Side-chain replacements in a minibinder against a ThiS family protein

The starting design is an 86-residue helical minibinder that rests two helices against a ThiS family protein from Planctomycetaceae. The structures are models, so every effect on binding described here is a prediction, not a measurement.

Target sequence: MKIKVEYTAQVKKAAGTGAEEYDVSPGSTLQDLVKQVAESHSTALKPLLFPDSEALHPSILLFVSNEQVLWEEPLTLEPHQVVTILSPISGG

Starting design: HLSPAERAYLEQFGDFMEEMGILIPAFGRYAEKVEAGEKFSKKEKRRFKKAHAAYKLLAANSQDVAPEIIAYYTPIFDEIFEKVQQ

Predicted starting complex, target first:
């Protein structure tokens, strides 16, 4: 299934785009997707999201179709959802 | 042709407005629950605490590009935050 990922501020700059689509298997979690995003952009974005390798940086907000979710709570993705990765720090 | 300073301003203002477009509705949903007299779970309080902290960082880093918008929303968001955390 295809999931749209949207980025803000410094996350957008690190990803090199404001949005992209990821192809994920049915049953994939939000946590699986965010890790895949980090690996797809491992030079700039991965250190911003996972500075200590395992935990998402506490300043990062995650939204799934406009509903805020917590990183530590598992969430299975569904078709047509949009994941937003928000950092409160400007990319410029 | 924009100067480097004009490009930096537009990028910072654009980032600020984009994130406010996400945070305003999120805070609005909590405000509606407060108006309805709803109680908040520990999970909801944790979510909102992170959103409020993110707003405070955004505002602190955006004073040069959006001082009037920040002055308008900060007291509103702070009041909602206080009511949710009670």
């Amino acid at each position: 299934m295809k999931i749209k990922v949207e980025y803000t501020a410094q996350v957008k700059k690190a990803a090199g785009t404001g949005a992209e689509e990821y192809d994920v298997s049915p049953g994939s979690t939000l946590q699986d997707l965010v890790k895949q995003v980090a690996e797809s952009h491992s030079t700039a974005l991965k250190p911003l999201l996972f500075p200590d390798s395992e935990a998402l940086h506490p300043s990062i907000l995650l939204f799934v179709s406009n509903e805020q979710v917590l990183w530590e709570e598992p969430l299975t993705l569904e078709p047509h959802q949009v994941v937003t990765i928000l950092s409160p720090i400007s990319g410029g | 042709h924009l100067s480097p300073a004009e490009r930096a301003y537009l990028e910072q203002f654009g980032d600020f407005m984009e994130e406010m477009g996400i945070l305003i509705p999120a805070f609005g949903r909590y405000a509606e629950k407060v108006e309805a007299g709803e109680k908040f779970s520990k999970k909801e309080k944790r979510r909102f605490k992170k959103a409020h902290a993110a707003y405070k960082l955004l505002a602190a880093n955006s004073q040069d590009v959006a001082p009037e918008i920040i002055a308008y929303y900060t007291p509103i968001f702070d009041e909602i935050f206080e009511k949710v955390q009670q």

On the binder's first helix, D15 and E18 form salt bridges with target K12, E19 hydrogen-bonds to target T8, and I22 lies against target F63 and L86. On the second, K43 and R47 pair with target E73, R46, R47 and K50 flank target L70, and A54, L57 and L58 gather around target P88. Each trial makes replacements in the best binder so far, called the parent.

The first trial combines Q12R and G28S. Binder Q12 only grazes target S90 and G92, and G28 has no lasting contact. The pair is predicted to be neutral. Neither new residue engages the target, and binder D15 gives up its hydrogen bonds to target S90 and G91 at no apparent cost.

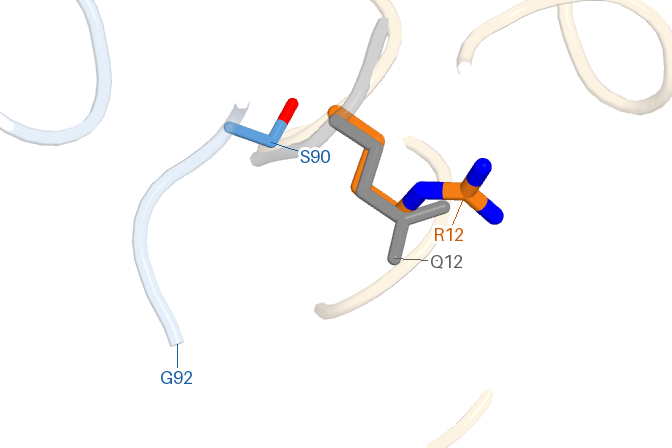
Q12R near target S90 and G92, with the old side chain gray, the new one orange and target residues blue. Throughout, dashed lines are the polar contacts of just the one model drawn; the text goes by what most predictions agree on, which may be fewer bonds.

The second trial makes D15H and F48W. Besides its salt bridge and hydrogen bonds, binder D15 touches target A9 and S90, while F48 brushes target Q68. Predicted affinity falls. H15 keeps only the A9 contact, and W48 remains peripheral. Losing a negative charge beside target K12 is a plausible cause, though the tryptophan may contribute.

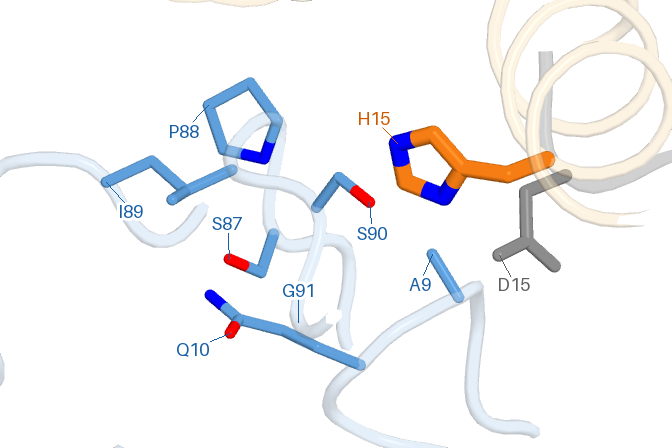
D15H beside target A9 and the loop from S87 to G91.

In the third trial, F13E alters a binder position with no steady contact, and I22M alters the residue lying on target F63 and L86. The modelled interface is about as good as before. E13 stays clear of the target, while M22 keeps both contacts and adds target T84. This hydrophobic patch seems to accept a flexible side chain as readily as a branched one.

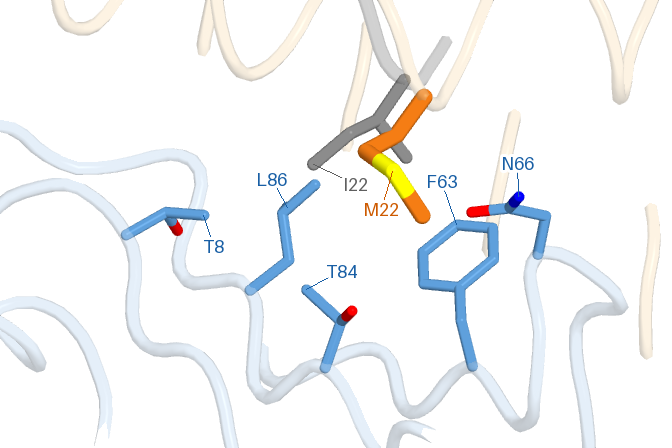
I22M among target F63, T84 and L86.

The fourth trial pairs E19R with R46W. Binder E19 touches target T8 and L86, and R46 lies against target L70. Predicted affinity holds level. R19 moves to target A9, P88 and I89 and hydrogen-bonds to the backbone of S87 and I89, which may repay the lost bond to T8. W46 still covers L70, and binder D15 switches its salt bridge from target K12 to K13.

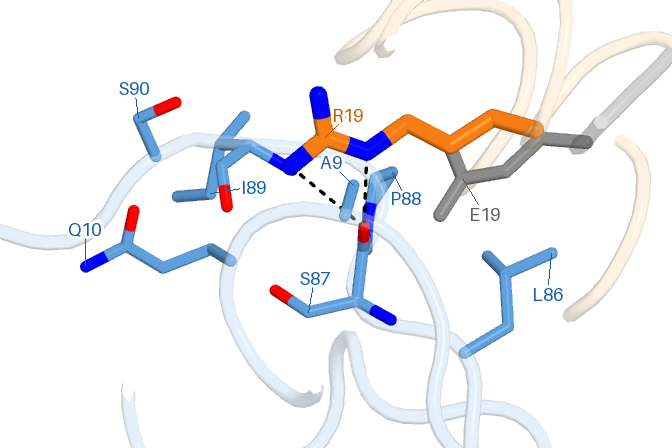
E19R near target A9 and the segment from L86 to S90.

The fifth trial introduces K43E and R47Y. Both original residues pair with target E73, and R47 also contacts target Q68 and L70. The variant underperforms badly in silico. Y47 retains a backbone hydrogen bond to Q68 and contact with L70, but both salt bridges vanish and E43 sits close to E73. Exchanging attraction for repulsion probably explains much of the loss.

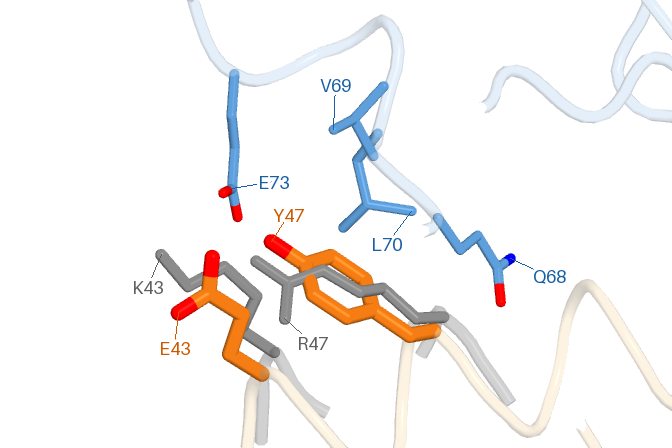
R47Y and K43E facing target Q68, L70 and E73.

The sixth trial joins E11R to I22M. Binder E11 skims target K13, G91 and G92, and I22 rests on target F63 and L86. The modelled interaction is essentially unchanged. R11 settles against G92 and M22 again reaches target T84, so these extra contacts at the margins appear to be worth little.

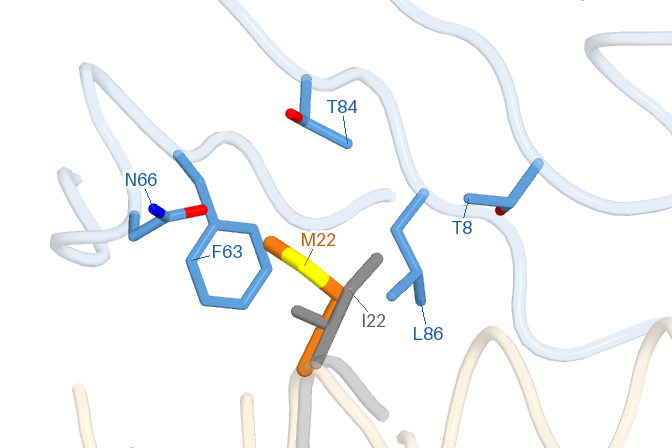
I22M against target F63, T84 and L86.

The seventh trial combines D15H, at the partner of target K12, with I22D, over target F63 and L86. The combination is predicted to be strongly deleterious, and no reliable bound arrangement emerges. The loss exceeds that seen with D15H in the second trial, perhaps because aspartate must shed water to lie on a nonpolar patch.

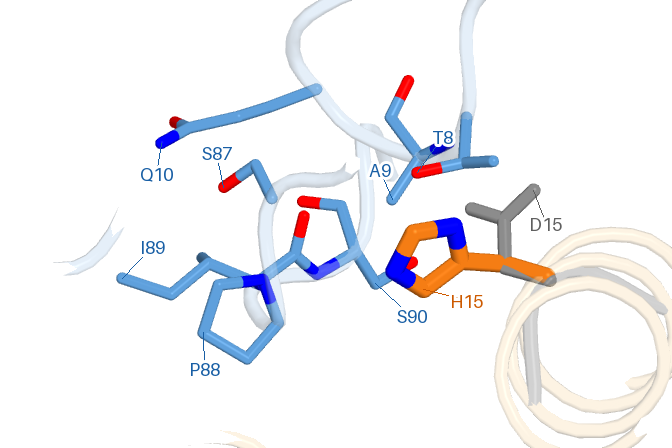
D15H, superimposed on the parent's pose, near target T8, A9 and S90.

The eighth trial makes R47L and N61P. Binder R47 spans target Q68, L70 and E73, whereas N61 hardly meets target P88 and I89. Predicted affinity stays much the same. L47 loses the salt bridge but keeps its backbone bond and packs along target Q68, V69 and L70, while P61 has no steady contact. Nonpolar packing may compensate here, as may new salt bridges from binder E11 and D15 to target K13.

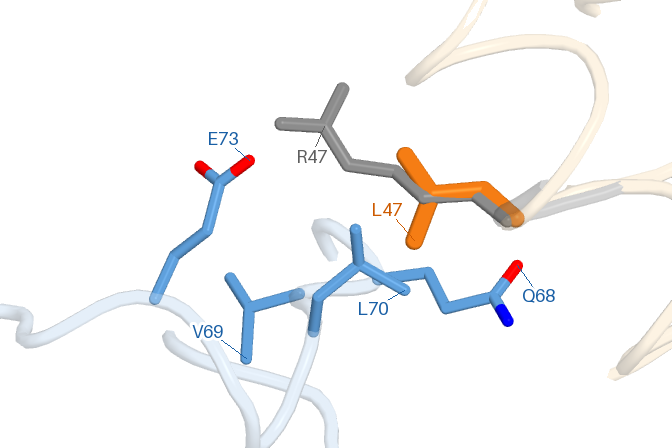
R47L alongside target Q68, V69, L70 and E73.

The ninth trial brings Q12R together with S62W. Binder Q12 lies at the fringe of target S90 and G92, and S62 makes no lasting contact. The variant outperforms the starting design in silico and becomes the parent, carrying both replacements forward. W62 covers target A9, P88, I89 and S90, and R12 hydrogen-bonds to S90. Binder N61 also engages I89 and the S90 backbone. Since Q12R brought no gain in the first trial, the broad indole ring is the likelier source, although the two may cooperate.

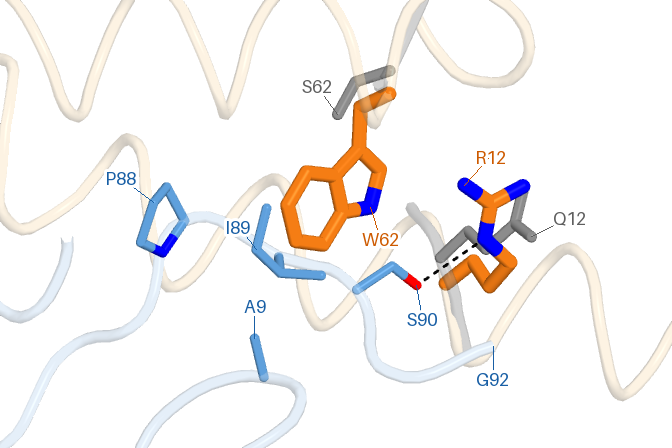
S62W and Q12R around target A9, P88, I89 and S90.

The tenth trial tests E19Q and A60K. Binder E19 hydrogen-bonds to target T8 and touches L86, while A60 is out of contact. The modelled interaction gets weaker. Q19 touches both residues without the hydrogen bond, K60 finds no partner, and binder N61 loses its hold on target I89 and S90. Either loss could matter.

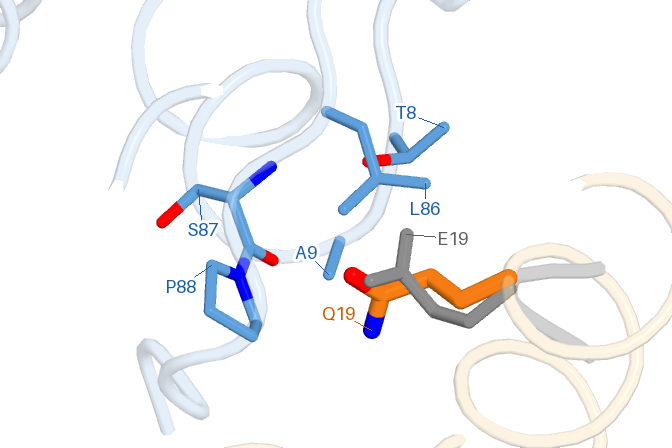
E19Q near target T8 and L86.

In the eleventh trial, K43L replaces a salt-bridge partner of target E73, and A71E alters the binder's third helix, away from the interface. The predicted effect is neutral. L43 still touches E73, whose pairing with binder R46 gives way to one with R47. A neighboring arginine can apparently stand in for the lysine.

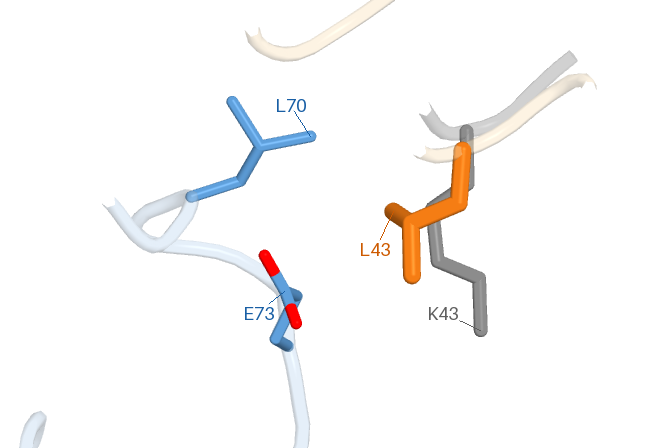
K43L beside target L70 and E73.

The twelfth trial makes A26L and N61Q. Binder A26 scarcely reaches target F63, and N61 touches target I89 and bonds to the S90 backbone. Predicted affinity rises, and both replacements pass into the new parent. L26 now packs against F63, while Q61 keeps only the I89 contact. Because binder positions 12 and 61 both lose hydrogen bonds to S90, fuller burial of F63 is an attractive explanation, though neither replacement is tested alone.

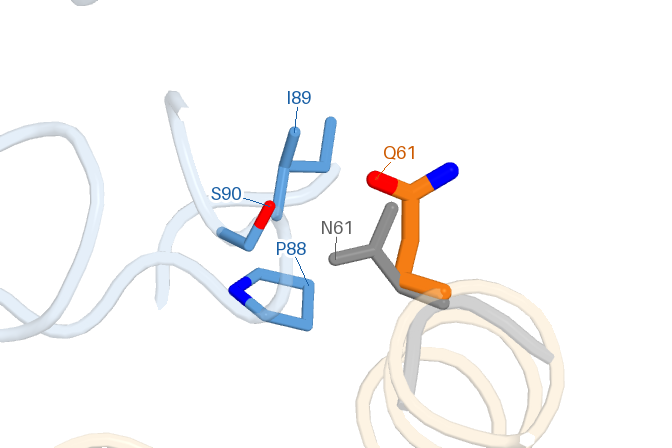
N61Q next to target P88, I89 and S90.

The thirteenth trial combines D15W and A51E. In this parent, binder D15 bridges target K12 and K13, and A51 lightly touches target L61 and Q68. The modelled interface deteriorates sharply, leaving no dependable placement for the binder. Tryptophan cannot pair with the lysines, and glutamate may crowd the nonpolar L61, so either could be responsible.

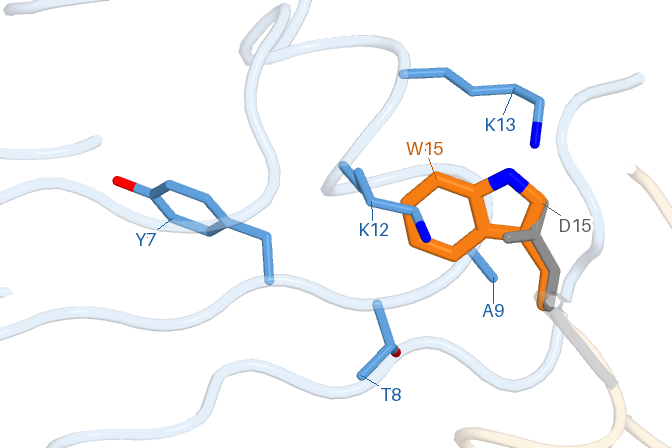
D15W, overlaid on the parent's pose, near target A9, K12 and K13.

The fourteenth trial pairs E19P with R47V. Binder E19 contacts target T8 and L86, and R47 shares two backbone hydrogen bonds with target Q68, lies on L70 and pairs with E73. The variant underperforms in silico. P19 touches target A9 and L86 without bonding to T8, and proline may strain the helix. V47 loses the salt bridge and one bond to Q68, and is perhaps too short to compensate as leucine may have done.

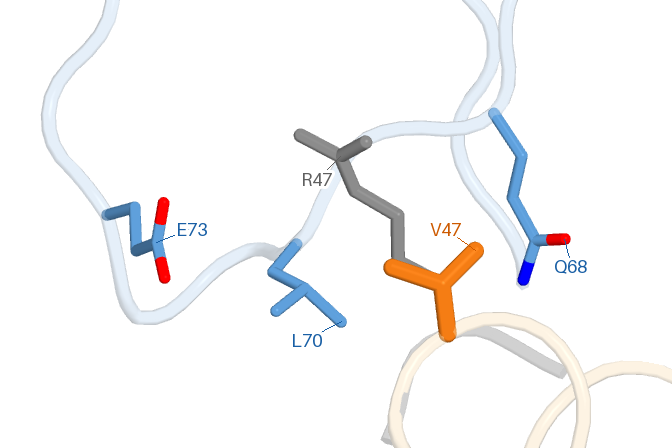
R47V near target Q68, L70 and E73.

The fifteenth trial makes E19Q and R47K, changing the binder's partners for target T8 and E73. The pair is predicted to be deleterious. Q19 again lacks the T8 hydrogen bond. K47 preserves the contacts with target Q68 and L70 but forms no salt bridge, suggesting that the shorter lysine does not reproduce arginine's geometry.

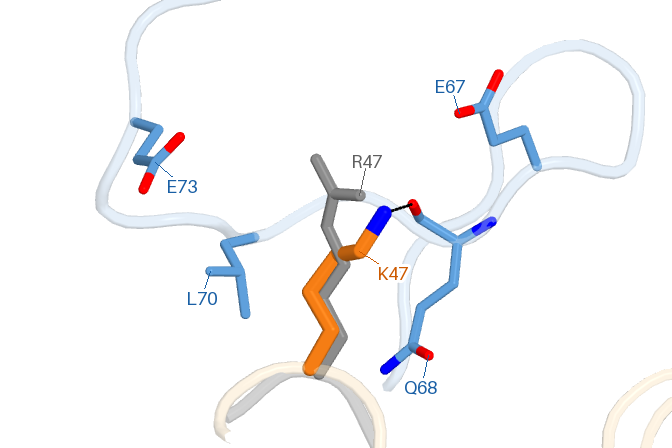
R47K beside target Q68, L70 and E73.

The sixteenth trial couples R47K, opposite target Q68 and E73, with L57E, at a leucine resting on target P88. Predicted affinity falls steeply, and the model finds no convincing complex. A carboxylate is probably a poor cover for the proline ring, compounding any cost of the lysine.

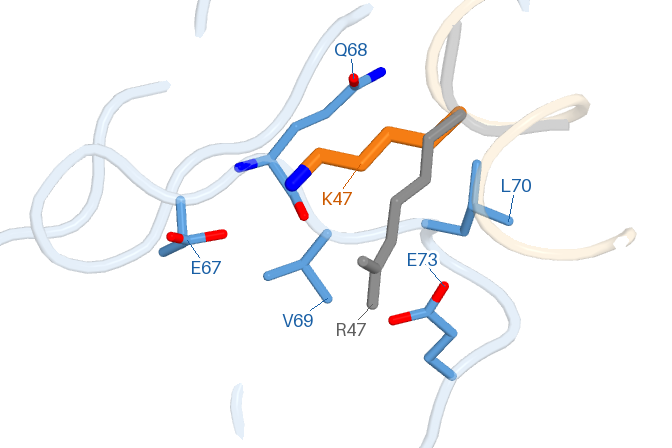
R47K, placed on the parent's pose, near target Q68, L70 and E73.

The seventeenth trial combines R47K with F48L. Binder R47 contacts target Q68, L70 and E73, while F48 only brushes Q68. The modelled interaction gets far weaker, with no trustworthy docking. The slight contact of F48 does not explain this, though the ring may support the binder's own fold.

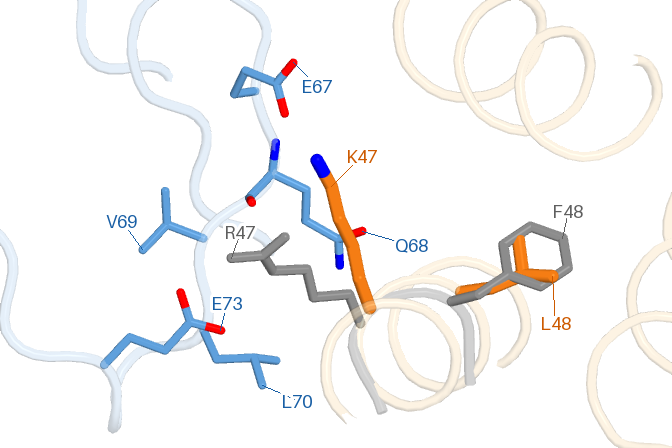
R47K and F48L, superimposed on the parent's pose, near target Q68, L70 and E73.

The best design overall comes from the twelfth trial and carries Q12R, A26L, N61Q and S62W. It outperforms the start in silico, and its interface is predicted with confidence.

Final design: HLSPAERAYLERFGDFMEEMGILIPLFGRYAEKVEAGEKFSKKEKRRFKKAHAAYKLLAAQWQDVAPEIIAYYTPIFDEIFEKVQQ

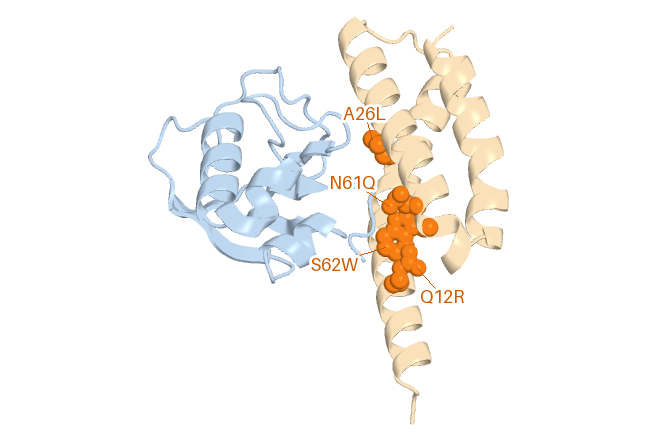
The final complex, with the target pale blue, the binder pale orange and side chains differing from the start as orange spheres.

The predictions favor a binder that covers two nonpolar areas of this target. Target F63 and L86 suit isoleucine or methionine at binder position 22, with leucine at 26. The loop around target P88 suits A54, L57 and L58 of the binder, extended by Q61 and a large aromatic residue at 62.

Around these areas, the predictions favor acidic binder residues at 15 and 18 facing target K12 and K13, and glutamate at 19 for target T8. Arginine is preferred at binder position 47 for target Q68, L70 and E73. Arginine at 19 and leucine at 47 are each tolerated in one variant of the starting design. Since all replacements come in pairs, individual penalties remain inferences, but the models argue against acids at binder positions 22, 43, 51 and 57, aromatic residues at 15, glutamine or proline at 19, lysine or valine at 47, and replacing F48.